Engineer: The target is a lipocalin-like domain-containing protein: MRVFRNIGLYSGLLVCLCYAACSSPEGLKKSLVGKYASEGEDEYDNFRDTLEIRLLDNGNFDVQTIAHWSAAKMDNPLRPNENKKAGEWHSYGQDRTEVATLQASDTTLRITDPLTGQVKRIFVKSQGKTLEKTSRSGVKKVYHKVS

The starting minibinder is: MEVEILSENHIVIKIPVESPLESKAETIRSLDRLGDKYFPQFTLISVDFQPDPDSDDPYDLMGVGFFKRRPPDN

Predicted structure:
């Protein structure tokens, strides 16, 4: 019965620890904490968004888009406000904080609307380094971890 | 994008909310930027969120932006 403390046991433990670390829910939860940036544009504007994830004591997450910015690419002489010049960034504020649960089976953060029961999904990619939201039209908005 | 001209001094722009996760701030930004692009003499004064009449999903929304013409700068 004591012969199983040999090298084979240590090798099995090392392999288990490597797999657990690479795919561990605890490792993924820690990697999700921080700030994520999304940058986008259309013909007329540049956009910048910042999303923040914080881990709660119960193992769920606070998710909040903490910054929404845009800057016009071009001046328009018909603008009545000189502060909307090309290249000037304007803030549209932040969202309310929402609570998300990590679903490990499909690697999504899930936010349930308390009034409608609708479940919103944020797809976690690259072991927490990238988040994706998908629009009604199928366009993906991609956030990359910055801190 | 739907545009309704209410009068010489008031317009409405309506856009779909593209994601259930799209924040109200994102939709407000989109409306403000559309106003600046197409109707630069107007300013966004309020936004309402209404069910999208063209969608089969009852949770799909439209952002409805109300704009008022600003007085001339000078």
């Amino acid at each position: 019965m004591r012969v199983f403390r040999n090298i084979g046991l240590y090798s099995g433990l090392l392999v288990c620890l490597c797999y657990a670390a690479c795919s561990s829910p605890e490792g993924l939860k820690k990697s999700l904490v921080g700030k994520y940036a999304s940058e986008g544009e259309d013909e007329y504007d540049n956009f910048r968004d910042t999303l923040e994830i914080r881990l709660l004591d119960n193992g769920n997450f606070d998710v909040q888009t903490i910054a929404h910015w845009s800057a016009a690419k071009m001046d328009n002489p018909l603008r009545p406000n000189e502060n909307k010049k090309a290249g000037e960034w304007h803030s549209y504020g932040q969202d309310r904080t929402e609570v998300a649960t990590l679903q490990a089976s499909d690697t999504t953060l899930r936010i349930t609307d308390p009034l409608t029961g609708q479940v919103k999904r944020i797809f976690v990619k690259s072991q927490g380094k990238t988040l994706e939201k998908t629009s009604r039209s199928g366009v993906k908005k991609v956030y990359h971890k910055v801190s | 994008m739907e545009v309704e001209i209410l009068s010489e001094n008031h317009i409405v722009i309506k856009i779909p909310v593209e994601s259930p996760l799209e924040s109200k701030a994102e939709t407000i930004r989109s409306l403000d930027r559309l106003g600046d692009k197409y109707f630069p003499q107007f300013t966004l004064i309020s936004v309402d969120f209404q069910p999208d009449p063209d969608s089969d999903d009852p949770y799909d929304l439209m952002g409805v932006g109300f704009f008022k013409r600003r007085p001339p700068d000078n």

Analyst: Every structure and binding outcome here is predicted, not measured.

Engineer: Binder E18 hydrogen-bonds to target R136 and S137, and S23 to target D95. Binder D32 and D36 form salt bridges with target K84 and R79. Does combining E18D, S23T, D32R and D36Y leave binding unchanged?

Analyst: No, predicted binding drops sharply, with no reliable pose. Removing acids that face target bases may contribute, but no substitution is isolated.

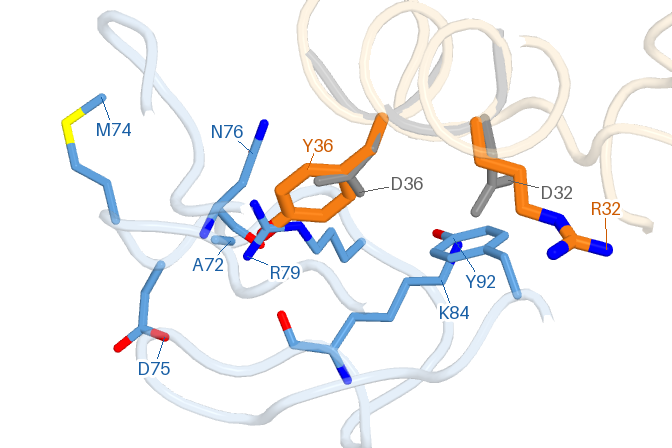
D36Y and D32R near target R79, K84 and Y92, with old side chains gray, new ones orange and target residues blue. The close-ups each come from a single predicted structure, whose polar contacts are dashed; the discussion ignores those that don't recur across predictions.

Engineer: R29, on the binder's first helix, lies against target F47, S70 and Y92, pairs with D49 and hydrogen-bonds to W69's backbone. Does R29Q help or hurt?

Analyst: It hurts predicted binding badly, and no clear pose emerges. Glutamine, shorter and neutral, probably cannot replace that salt bridge.

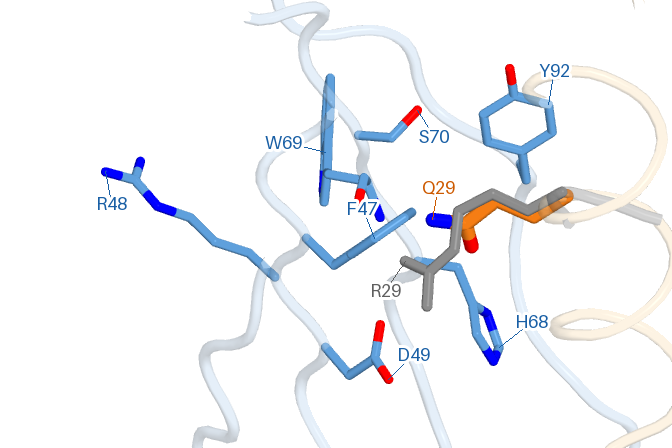
R29Q near target F47, D49 and Y92.

Engineer: Characterise the effect of R29Y, at that same site.

Analyst: Strongly unfavourable: modelled binding suffers and placement is uncertain. A ring might suit the aromatic neighbours, but apparently cannot replace arginine's charged tip.

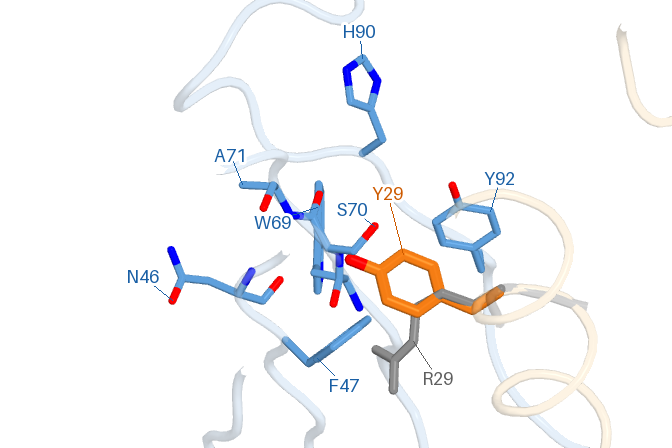
R29Y near target F47, S70 and Y92.

Engineer: Binder R33 pairs with target D45, K37 rests on target Y44, and P40 and D73 touch the target's N76–P80 loop stretch. Would the R33L, K37E, P40G, D73E variant outcompete the baseline?

Analyst: No, it is predicted to lose heavily, without a settled pose. Lost positive charge or a floppier loop could be responsible.

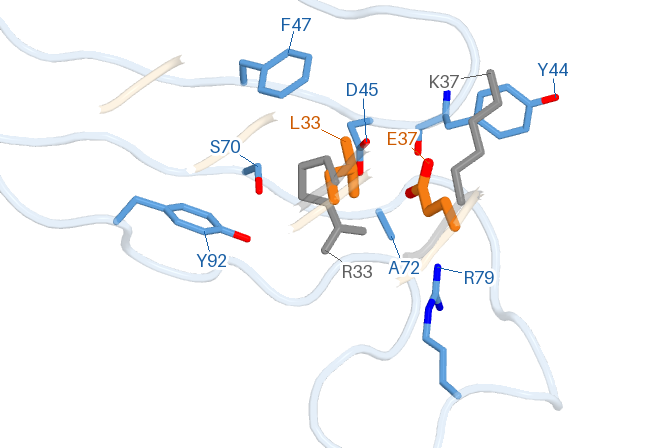
R33L and K37E near target Y44 and D45.

Engineer: On the binder helix, E26 pairs with target K141, close to D49. What is the net effect of E26R?

Analyst: A large predicted loss, with no dependable pose. Arginine plausibly turns attraction to target K141 into repulsion.

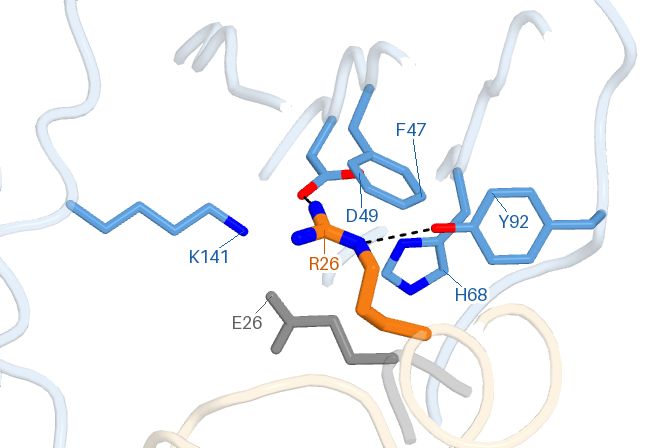
E26R near target D49 and K141.

Engineer: Does K37L, replacing the helix lysine against target Y44, leave binding unchanged?

Analyst: No, computed binding falls steeply and the pose is unresolved. Lysine's flexible chain and charge may suit that ring better than branched leucine does.

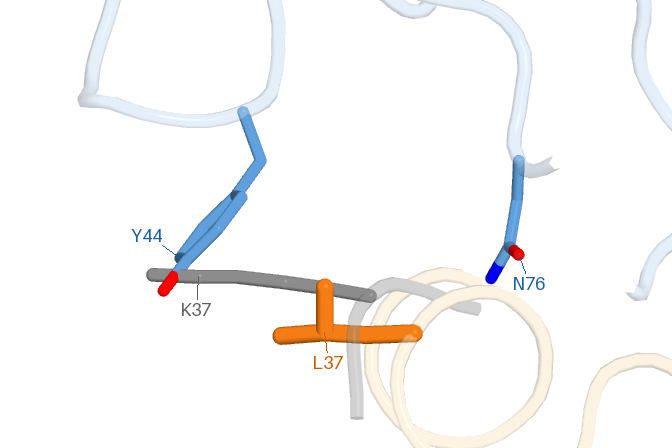
K37L near target Y44 and N76.

Engineer: Binder loop residue Q41 only grazes target L78. Does Q41V help or hurt?

Analyst: Neither: predicted binding is about the same, so the baseline stays. Valine also just brushes L78, suggesting little depends on this contact.

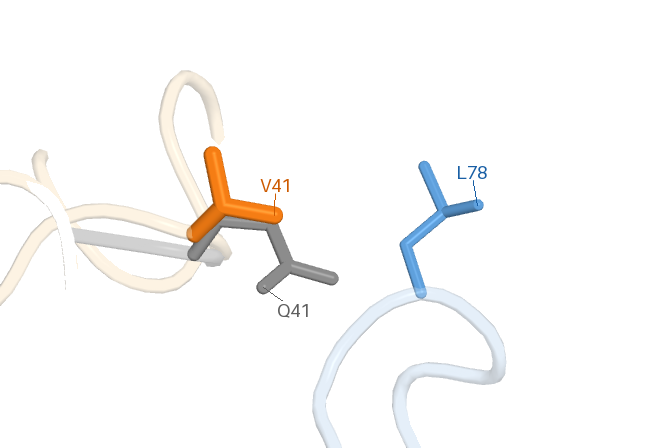
Q41V near target L78.

Engineer: Binder A25 touches target H68, and Y59 target T116 and Q118. Binder E26 and D60 pair with target K141 and R136. Characterise the effect of A25V, E26D, Y59H and D60G together.

Analyst: Very unfavourable in the prediction, with no trustworthy pose. Altered helix packing or the missing acid at position 60 could contribute.

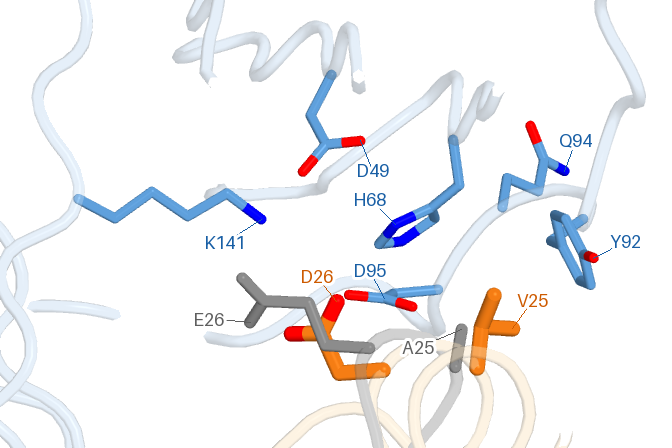
A25V and E26D near target H68 and K141.

Engineer: Binder E18, R29, D32 and Q41 meet target S137, D49, K84 and L78, respectively. Would E18G, R29Q, D32S and Q41M together outcompete the baseline?

Analyst: No, this variant is expected to lose by far, and its placement is unclear. R29Q, damaging alone, could suffice to explain that.

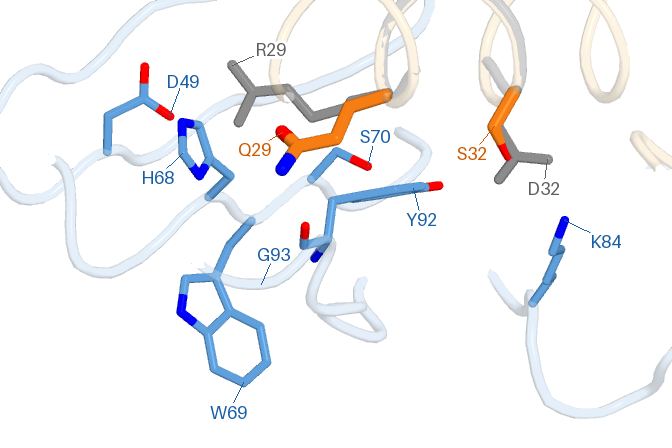
R29Q and D32S near target D49, K84 and Y92.

Engineer: Binder R29 and D32 both touch target Y92, while Q41 and R70 meet target L78 and P80. What is the net effect of R29F, D32V, Q41Y and R70F?

Analyst: A large computed loss, without a credible pose. Hydrophobic replacements probably cannot compensate for the salt bridges to target D49 and K84.

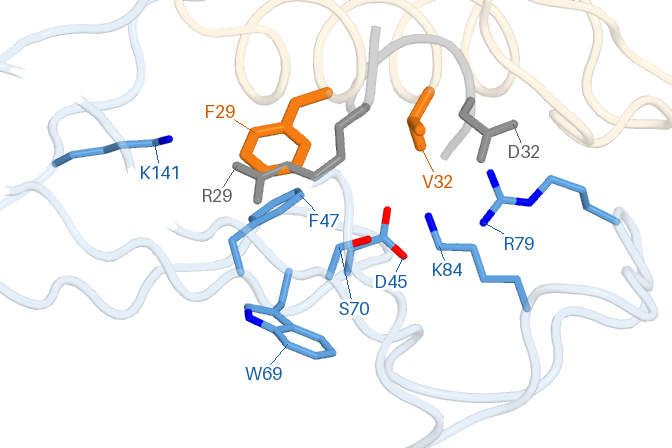
R29F and D32V near target F47 and K84.

Engineer: Binder A25, D32, K37 and P40 contact target H68, K84, Y44 and L78, respectively. Do A25S, D32F, K37S and P40W leave binding unchanged?

Analyst: No, predicted binding goes far down. With no firm pose, lost charges and added bulk both remain possible causes.

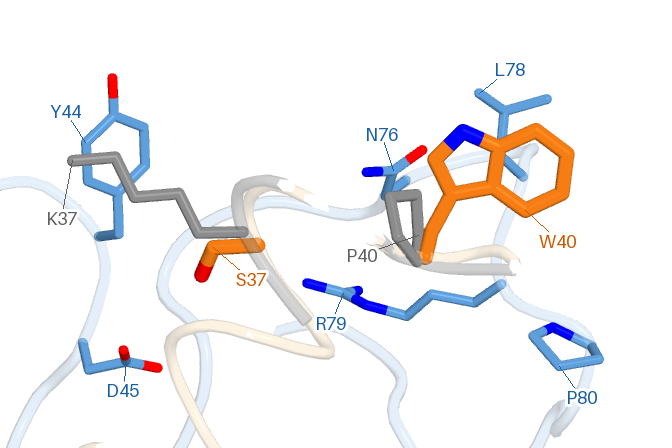
P40W and K37S near target Y44, N76 and L78.

Engineer: Does E26D alone, shortening the acid paired with target K141, help or hurt?

Analyst: It hurts modelled binding greatly. Aspartate keeps that salt bridge, stays near target D49 and touches H68, while binder P40 loses contact with target N76. Side-chain reach may matter, but these contacts don't explain so large a loss.

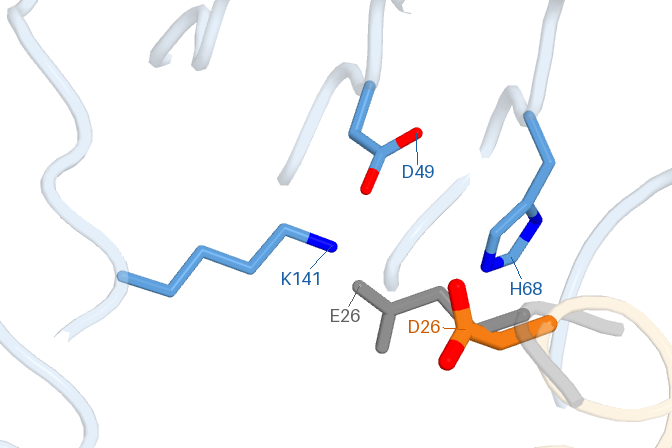
E26D near target D49, H68 and K141.

Engineer: Binder A25 sits early in the helix, against target H68. Characterise the effect of A25P.

Analyst: Favourable: predicted binding improves, and this becomes the baseline. Proline touches target G93 as well as H68. Its ring may fill space there and stiffen the helix's start, where proline is often tolerated.

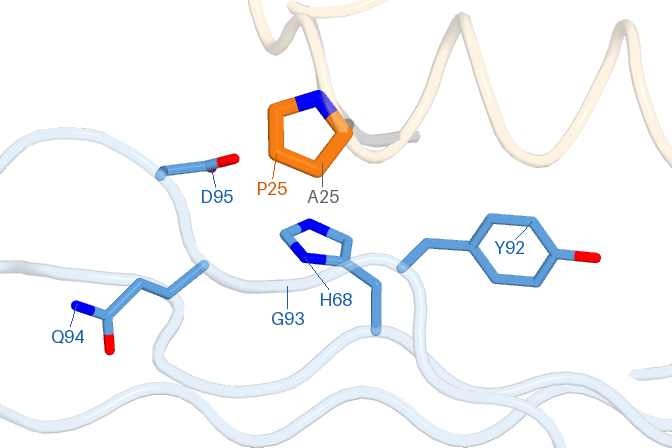
A25P near target H68 and G93.

Engineer: In this baseline, binder L21 lies against target I111 and K120, while E26, Y59 and D73 contact target K141, T116 and N81. Would adding L21D, E26S, Y59F and D73N outcompete it?

Analyst: No, it is predicted to lose. Binder D21 sits near the like-charged target E98, S26 only skims target H68, and N73 has no stable partner. F59 still touches target T116. Repulsion and the lost K141 salt bridge are plausible causes.

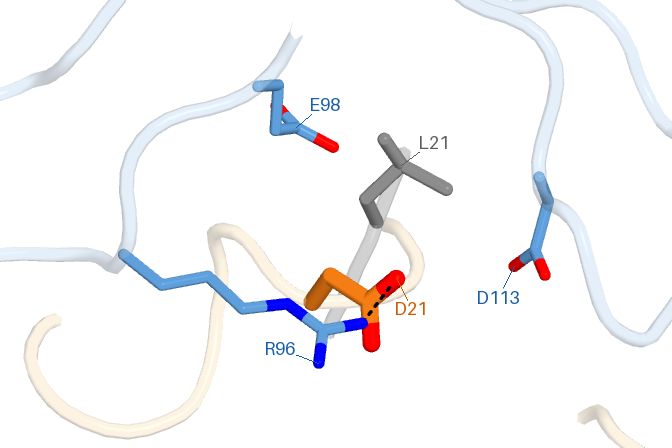
L21D near target R96, E98 and D113.

Engineer: Binder R29 still pairs with target D49 beside F47 and Y92. What is the net effect of R29M?

Analyst: A large predicted loss, leaving the pose undetermined. Methionine is long and flexible, so arginine's charge and hydrogen bonding seem to be what is missing.

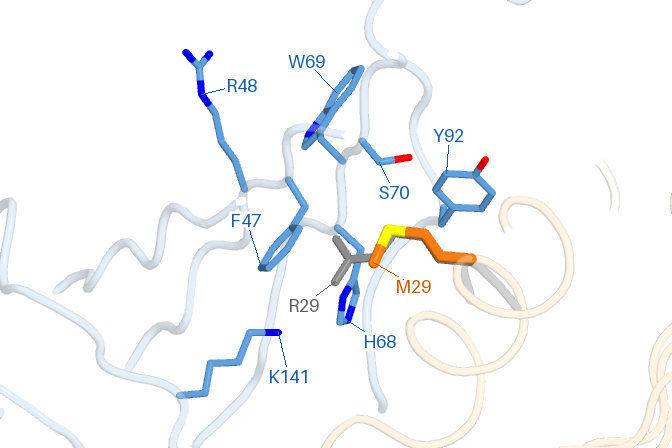
R29M near target F47, W69 and Y92.

Engineer: Binder strand residue E18 contacts target S135, R136 and S137. Loop residues P20 and L21 touch target K120, while strand residue F49 has no consistent target contact. Do E18D, P20L, L21D and F49Y leave binding unchanged?

Analyst: No, predicted binding goes up, and all four join A25P in the baseline. The pose shifts. D18 forms a salt bridge with target R136, L20 lies against target Q118 and R136, and D21 touches target S135 and hydrogen-bonds to R136's backbone. Y49 gains no lasting contact. Binder R33 picks up a salt bridge to target D42, while binder D52 loses its own to R136.

A better fit around target R136 may explain the gain, though no single substitution earns the credit. L21D also appears in the earlier losing variant, so its value may depend on its neighbours.

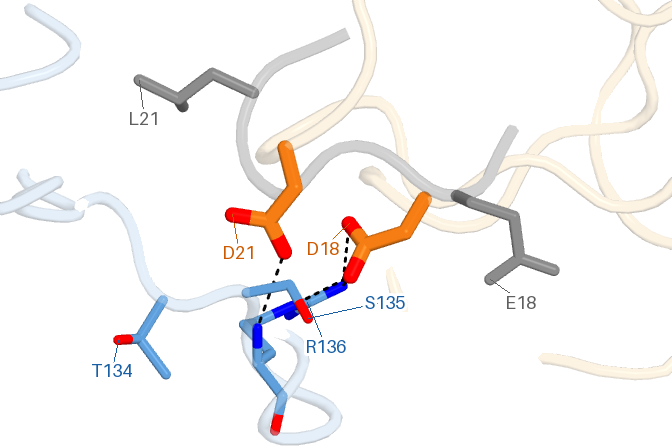
L21D and E18D near target T134, S135 and R136.

Engineer: Binder P25, D32, K37 and Q41 now contact target H68, K84, Y44 and L78. Does combining P25V, D32F, K37N and Q41I help or hurt?

Analyst: It hurts computed binding severely, with no convincing pose. Giving up the proline, the acid and the lysine could each contribute.

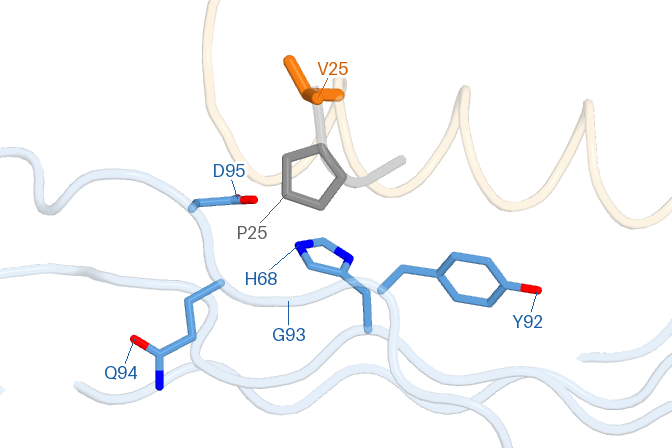
P25V near target H68 and G93.

Engineer: Binder R29 pairs with target D49, R33 with target D42 and D45, and D57 with target R136. Binder Y59 hydrogen-bonds to target D113 and T116. Characterise the effect of R29Q, R33A, D57N and Y59K.

Analyst: Highly unfavourable: predicted binding suffers and no pose is reliable. Removing those salt bridges is a likely cause, and R29Q may be enough alone.

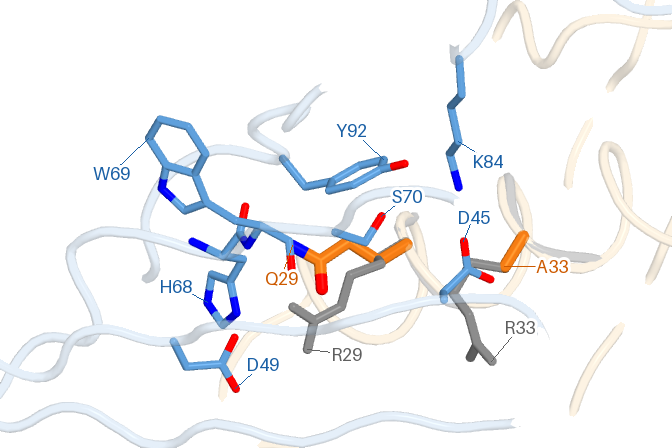
R29Q and R33A near target D45, D49 and Y92.

Engineer: Which design is best overall?

Analyst: The one carrying E18D, P20L, L21D, A25P and F49Y. It has a confidently modelled interface and is predicted to bind far better than the start: MEVEILSENHIVIKIPVDSLDESKPETIRSLDRLGDKYFPQFTLISVDYQPDPDSDDPYDLMGVGFFKRRPPDN

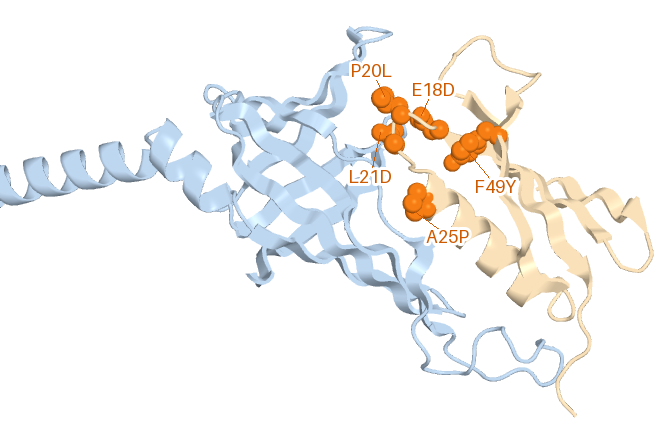
The final complex, with the target pale blue, the binder pale orange and side chains that differ from the start as orange spheres.

Engineer: What does this target want from a binder?

Analyst: The predictions favour a helix whose charges complement the target's. Single substitutions support arginine at binder position 29, reaching target D49 beside F47 and Y92, along with glutamate at 26 for target K141, lysine at 37 on target Y44, and proline at 25 against target H68.

Evidence from combined substitutions is less direct. It favours binder D32 and D36 facing target K84 and R79, and binder R33 facing target D42 and D45. Around target R136, it favours acids at binder positions 18, 21, 57 and 60, with leucine at 20.

The predictions argue against reversing the helix's charges, trading them for neutral or hydrophobic side chains, or even shortening binder E26 to aspartate.